# A nanobody against a Sphingomonadales uracil DNA glycosylase

The target is a uracil DNA glycosylase superfamily protein from Sphingomonadales.

Target sequence: MAALPNLQIVVALGQVAHQSAVKVMGGRLPKATFAHGAEHRMPDGRILIDSYHPSRYNQNTGRIDDAMFEAVFARAVALRQMS

Starting nanobody, numbered sequentially along the chain: QVQLQESGGGLVQPGGSLRLSCAASGRVGSILLGSWFRQAPGKEREFVAVADGRSGRTFYADSVQGRFTVSRDDAKNTVYLQMNSLKPEDTAVYYCAILAPIGSDIYQLYWGQGTQVTVSS

A model of the two together, with the target as the first chain:
């Protein structure tokens, strides 16, 4: 599926934000399952990209740091370029 | 709702410097990430630099590390890119991109229209 020229990209930080974004954008849970770096095409035409919330996870779990957060952002940019 | 305007591009000799600005207007909120990308003719848009508004950290593509500095003035909703020791391979259209809030921990990506940087003898 080719990206559209006016594709809009939204990033949710953490599962709570993801759940709220999915509902606002017309999606359904649990079909749009949160996972760091997951990409979801929403019914309203936007792409939702998930990320761990950087501040909490960086200090306690090692699951995300600024470089991993940047990888998600770089992916959001790459999706825009395909439009 | 958010509009971005880049400025500061131009023609410069190798070894020269330029400073790019990206001013955000509208209901911007607290910018999470202020960043720069570039696209040379016939190539894909590539990451250049990013300033993270929460941590205050910056990150750079390997090709510009040590030569470029990204910064931001949150009071003016403006992101900057100081480009030093410019090389012909830095020739590209430079795009500002920001992640700005549209909800609690929910951000939308906005792009500027681009500004041309040409490094040539």
């Amino acid at each position: 599926m080719a990206a559209l020229p006016n594709l809009q990209i939204v990033v949710a930080l953490g599962q709570v934000a993801h759940q709220s974004a999915v509902k606002v954008m017309g999606g359904r849970l649990p079909k749009a399952t949160f996972a760091h770096g997951a990409e979801h095409r929403m019914p309203d035409g936007r792409i939702l990209i998930d990320s761990y919330h950087p501040s909490r996870y960086n200090q306690n779990t090692g699951r995300i740091d600024d470089a991993m957060f940047e990888a998600v952002f770089a992916r959001a940019v790459a999706l825009r370029q395909m439009s | 709702q958010v509009q971005l305007q880049e400025s500061g591009g131009g023609l410069v000799q190798p070894g020269g410097s330029l400073r790019l600005s990206c001013a955000a207007s509208g209901r911007v909120g607290s910018i999470l990430l202020g960043s720069w990308f570039r696209q040379a003719p016939g190539k894909e848009r590539e990451f250049v630099a990013v300033a993270d508004g929460r941590s205050g950290r910056t990150f750079y593509a390997d090709s510009v590390q040590g030569r470029f500095t990204v910064s931001r003035d949150d009071a003016k909703n403006t992101v900057y890119l100081q480009m030093n020791s410019l090389k012909p391979e830095d020739t590209a259209v430079y795009y500002c991109a920001i992640l700005a809030p549209i909800g609690s921990d929910i951000y939308q990506l906005y792009w500027g229209q681009g500004t041309q940087v040409t490094v040539s003898s």

All structures and outcomes here are computed by a structure prediction model, not measured, and real binding may differ.

## The CDR loops around target F69, F73 and H53

The first variant, L32I/S55T, is predicted to impair binding relative to the starting nanobody, our incumbent. In CDR1, L32 rests against the target's F69, whereas I32 finds no stable partner. In CDR2, T55 gives up the serine's glancing contact with target D66. Either mutation could be responsible.

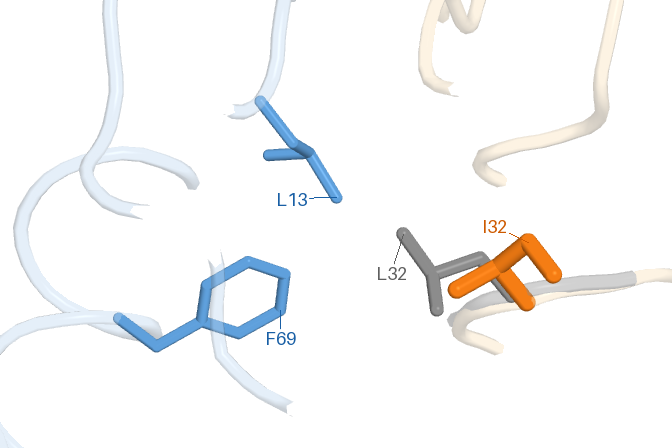
L32I beside target L13 and F69, with the old side chain in gray, the new one in orange and target residues in blue. In every panel, a dashed line is a polar contact in that particular model; a bond that most other predictions lack is treated as absent in the text.

S55T/S104P leaves predicted affinity about where it was. T55 brushes target Q59 instead of D66, and the binder's F59 also comes off D66. In CDR3, proline at 104 grazes target A17 just as serine does, so both positions look peripheral in this pose.

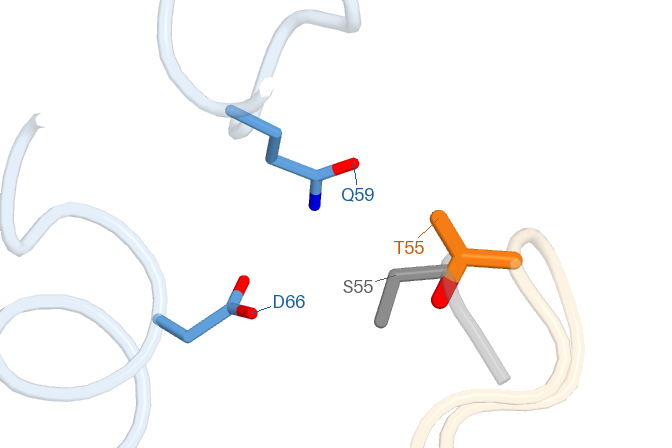
S55T with target Q59 and D66.

L33I/D105P is expected to reduce affinity. I33 keeps the leucine's contacts with target F69 and F73. In CDR3, P105 preserves the main-chain hydrogen bond to target L13 but loses the aspartate's hydrogen bond and packing with target H53. It also settles against target A17, which the binder's I106 leaves. Proline may be distorting the loop, though the branched isoleucine could contribute too.

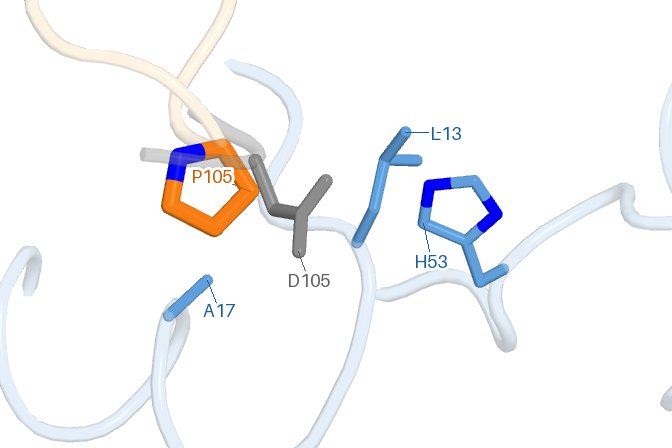
D105P with target L13, A17 and H53.

With S35T/S104V, the model sees no real change in binding. T35 in CDR1 lies against target F73 as the serine does, and V104 still only skims target A17. The extra carbon finds nothing new to touch.

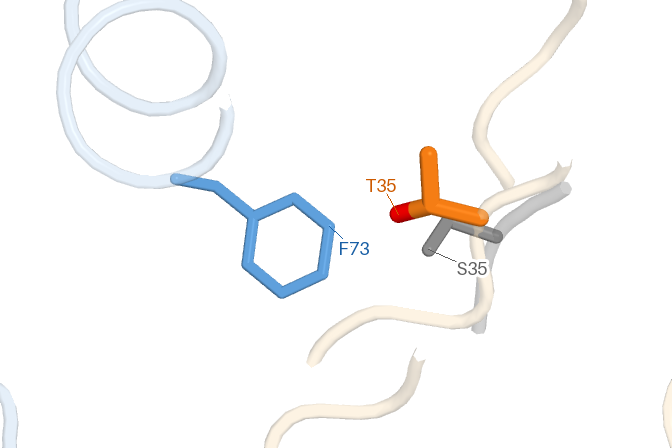
S35T with target F73.

T58L/S104P is also predicted to bind much like the incumbent. Position 58 in CDR2 makes no lasting contact as either residue, and P104 again just reaches target A17.

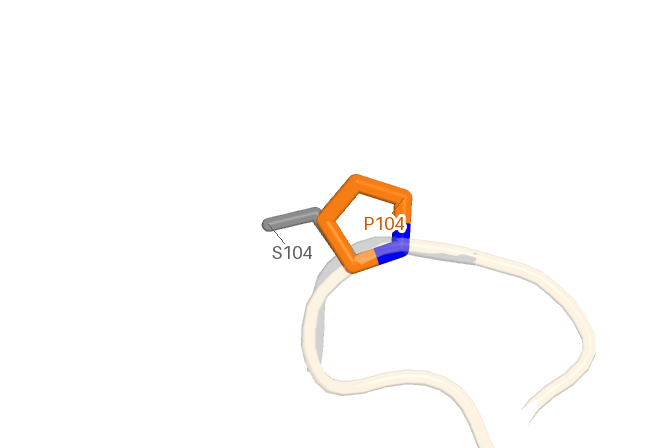
S104P, with no target residue close enough to be drawn.

F59T/D105G has little effect on expected affinity, although it removes contacts. The CDR2 ring of F59 lies across target D66 and E70, while threonine scarcely reaches E70. G105 loses target H53 but retains the main-chain bond to target L13. The H53 interaction therefore seems dispensable, and its loss alone is unlikely to explain the D105P variant.

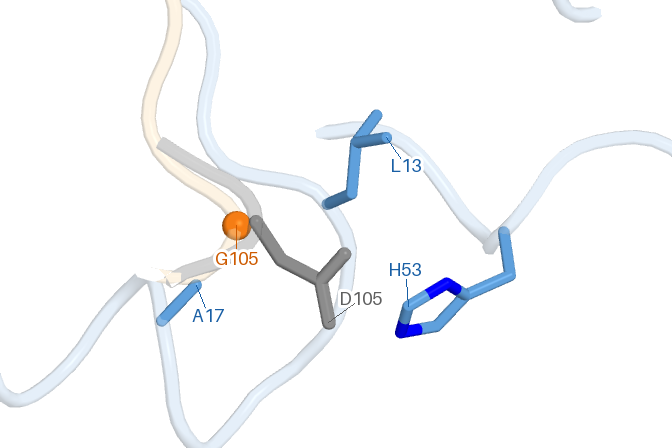
D105G with target L13, A17 and H53.

D105E/Y107Q is far less likely to bind, by the model. In the incumbent, these two CDR3 residues pair their backbones with L13 and V11 of a target strand, and the Y107 ring covers L13. The variant cannot be placed reliably, so there are no new contacts to read. Putting a flexible polar side chain over that leucine is a plausible cause, but the longer acid at 105 may share the blame.

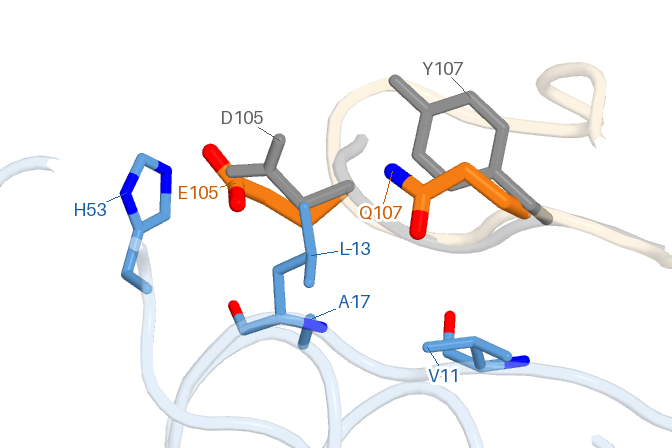
D105E/Y107Q with target V11, L13, A17 and H53.

L33F/S35G is expected to enhance affinity. F33 keeps target F69 and F73 and adds E70, so it lies along more of that helix. G35 largely withdraws from F73, and the binder's L109 shifts from target F73 to V77. A larger ring probably suits this aromatic patch, with the glycine perhaps making room, but the two are not tested apart. Both are carried forward in the new incumbent.

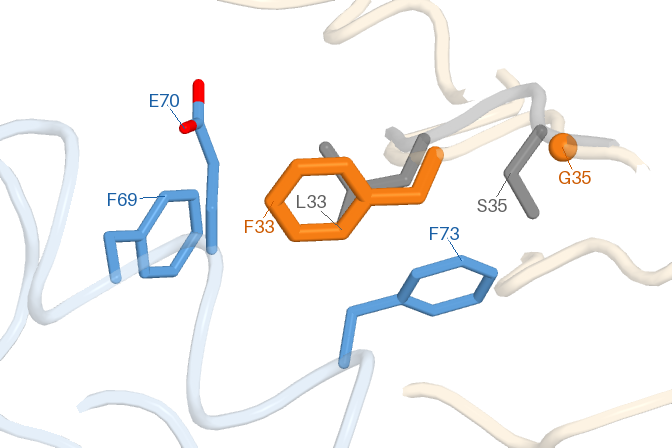
L33F/S35G with target F69, E70 and F73.

## The target's H53–R56 loop and its neighbors

R54Y/Y107T is predicted to impair binding severely. In CDR2, R54 touches target P54 and forms a salt bridge with target D66; tyrosine gives up the bridge and lies against L13, H53 and P54. T107 keeps the backbone pairing with target V11 and adds a hydrogen bond to that residue's main chain, but no longer covers L13. The binder's L32 also leaves target F69. This variant alone cannot tell us which mutation costs more.

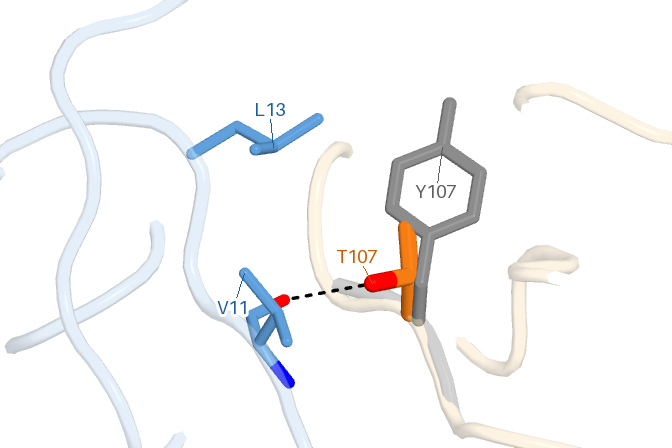
Y107T with target V11 and L13.

For R54Y/S55T, predicted binding is essentially unchanged. Y54 sits along the target's H53, P54 and S55, while T55 lightly touches target Q59 and D66. Packing on the loop apparently makes up for the salt bridge, which casts suspicion on Y107T in the previous variant.

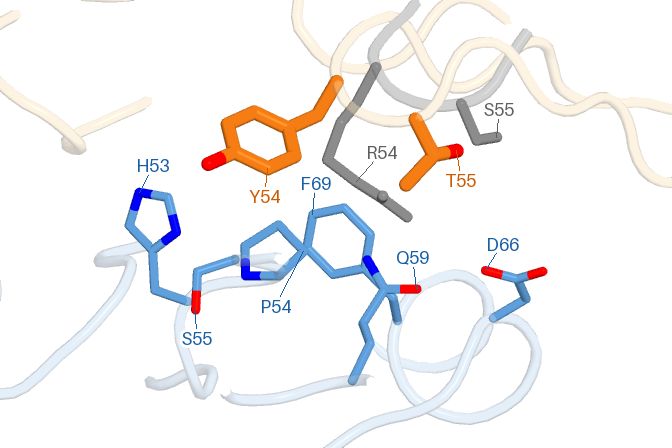
R54Y/S55T with target H53, P54, S55, Q59, D66 and F69.

R54Y/A100G likewise makes no appreciable difference to expected affinity. Y54 meets the same three target loop residues, and position 100 in CDR3 stays clear of the target before and after. Again the tyrosine looks like an even trade.

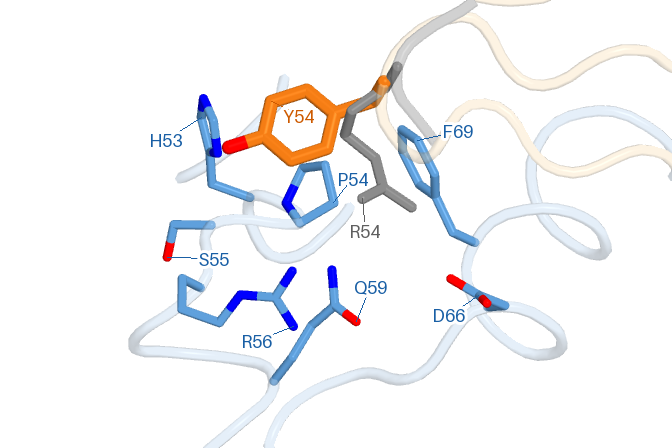
R54Y with target H53, P54, S55, R56, Q59, D66 and F69.

D52N/R54Y is more likely to bind, by the model. The incumbent's D52, in CDR2, sits close to the target's E70, acid against acid. Asparagine has nearly the same shape without the charge, and lightly touches target D66, F69 and E70. Y54 occupies the same loop site, and the binder's L109 regains target F73. Since R54Y is neutral with two other partners, relief of charge repulsion is the likeliest explanation, though the tyrosine may cooperate. This pair joins the incumbent.

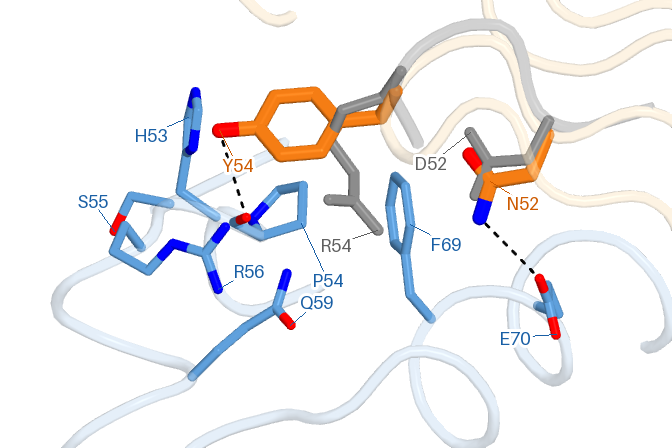
D52N/R54Y with target H53, P54, S55, R56, Q59, F69 and E70.

L32K/G34S/S55T is predicted to improve binding. K32 lets go of target F69, and S34, also in CDR1, just reaches target F73. T55 now packs against target R56 and forms a hydrogen bond with it involving the backbone.

The surroundings move too. The binder's F33 exchanges target E70 and F73 for L13 and P54, its Y54 leaves P54, and framework F47 meets target E70. S55T brings no gain in the earlier variants, so the benefit may lie in this collective reseating. The fact that position 32 can give up F69 here also suggests that this contact is not essential. All three mutations are kept, making this the incumbent.

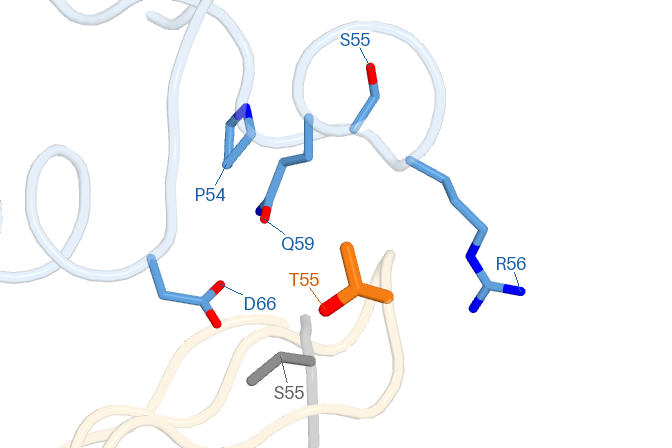
S55T with target P54, S55, R56, Q59 and D66.

## The target's I9–L13 strand and the adjacent helix

The model expects A100G/P101D/Y107T to reduce affinity. CDR3 positions 100 and 101 remain off the target. T107 keeps the pairing with target V11, adds its extra hydrogen bond and this time still touches L13. Elsewhere, the binder's R45 and N52 lose hydrogen bonds to the backbone of target V77 and P54, and its V50 leaves target F69. Even when it reaches L13, threonine may be too small to stand in for the ring.

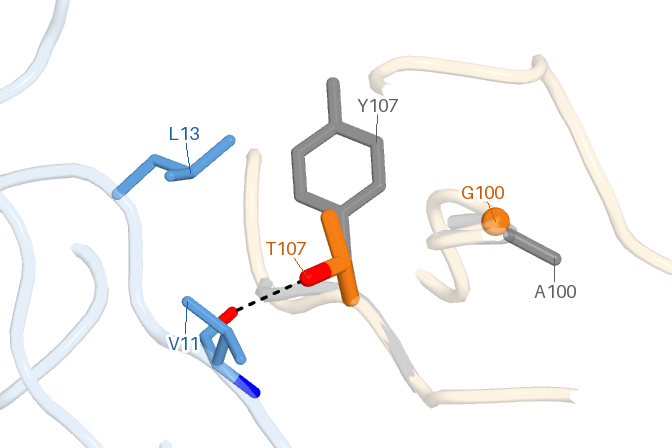
A100G/Y107T with target V11 and L13.

G29R/Y107T is also less likely to bind, by the model. Neither residue at CDR1 position 29 engages the target. T107 makes the same bonds to target V11 but misses L13, as does the binder's F33, and the R45 and V50 contacts are lost again.

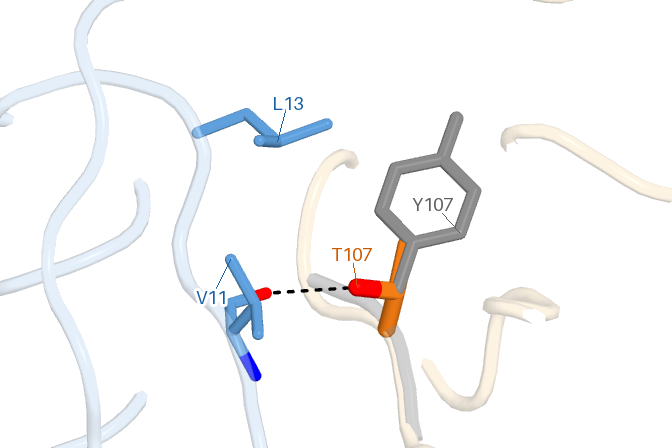
Y107T with target V11 and L13.

Predicted affinity falls with V28I/Y107T as well. Position 28 in CDR1 is away from the interface, and the binder's T107 and F33 both come off target L13, although Y54 moves onto it. Y107T has now lost ground alongside four different sets of mutations. I infer that the tyrosine's broad hydrophobic face is worth more than threonine's added hydrogen bond.

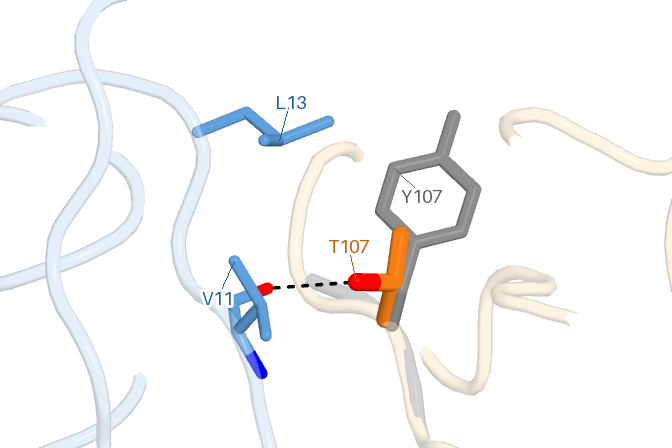
Y107T with target V11 and L13.

G53E/P101D is expected to leave affinity roughly unchanged. Neither new acid, in CDR2 or CDR3, makes a steady contact. The binder's R45 loses its bond to target V77, and I102 and Q108 come off target V10 and Q8, so these contacts seem to count for little. The tolerance of P101D here further implicates Y107T in the earlier triple mutant.

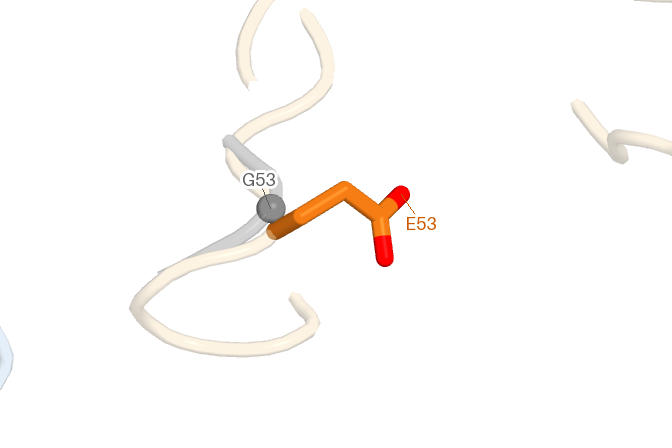
G53E, with no target residue close enough to be drawn.

L99R/I102L is predicted to impair binding drastically. In the incumbent's CDR3, L99 lies against target F73 and I102 against target V10, but the model finds no convincing arrangement for the variant. Forcing a charge into a hydrophobic patch is the more obvious suspect, although the conservative change at 102 is not tested alone.

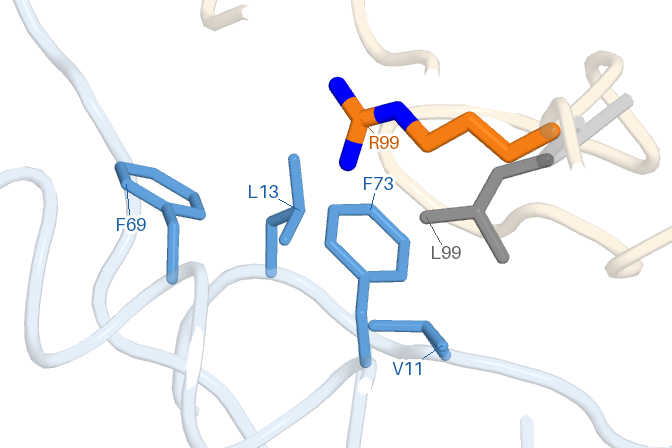
L99R with target V11, L13, F69 and F73.

F33N/L109F is expected to reduce affinity. N33 holds on to target F69 but no longer bridges to L13 and P54. In CDR3, F109 keeps the backbone pairing with target I9 and the packing against I9, A76 and V77, trading R80 for F73. The loss of the ring at 33 seems the likelier cost, though phenylalanine may also crowd the site at 109.

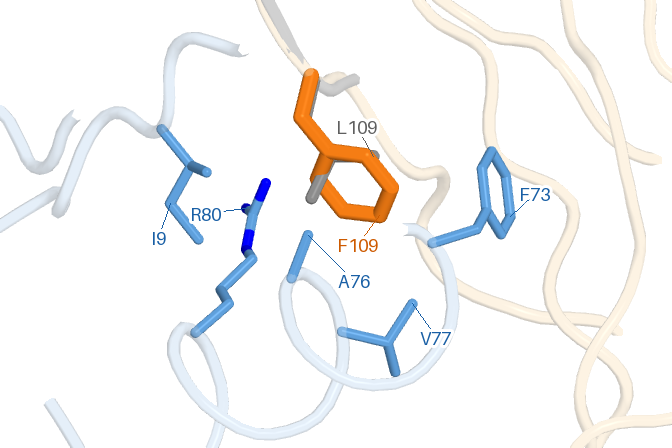
L109F with target I9, F73, A76, V77 and R80.

## The whole interface

The best design overall is the incumbent formed by L32K/G34S/S55T, which also carries L33F/S35G and D52N/R54Y. Its interface is modelled with confidence, and it is predicted to bind far better than the starting nanobody.

Final sequence: QVQLQESGGGLVQPGGSLRLSCAASGRVGSIKFSGWFRQAPGKEREFVAVANGYTGRTFYADSVQGRFTVSRDDAKNTVYLQMNSLKPEDTAVYYCAILAPIGSDIYQLYWGQGTQVTVSS

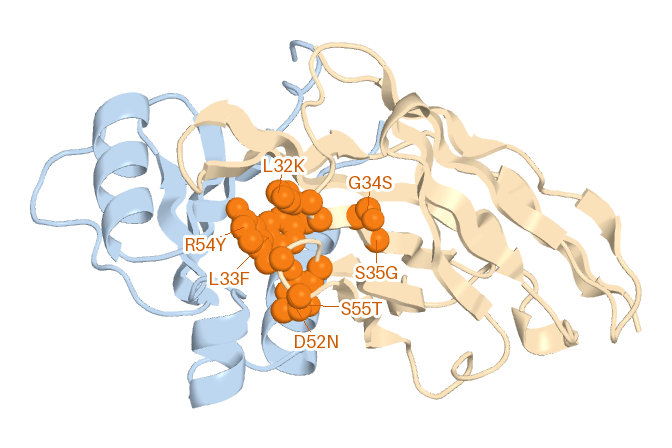
The final complex, with the target in pale blue, the binder in pale orange and side chains that differ from the start as orange spheres.

The predictions favor a CDR3 that runs along the target's strand, with the backbones of binder residues 105, 107 and 109 bonded to target L13, V11 and I9. Position 107 does best with its tyrosine over L13, while the side chains at 104 and 105 appear to matter less. Around target F69, F73 and V77, the preference is for hydrophobic residues: an aromatic at binder position 33, leucines at 99 and 109, and support from F37, V50 and W111.

In CDR2, the model favors a neutral amide at 52 near the target's acidic D66 and E70. Binder Y54 and T55 lie against the target's H53–R56 loop as part of the favored combination, and R57 supplies a salt bridge to target D66.

The predictions argue against a small or flexible polar residue at binder position 107 and an acid at 52. More tentatively, since each comes with a second mutation, they disfavor a charge at 99, a small polar residue at 33 and proline at 105. Mutations at positions that stay off the target, such as the binder's 53, 58, 100 and 101, bring no predicted gain.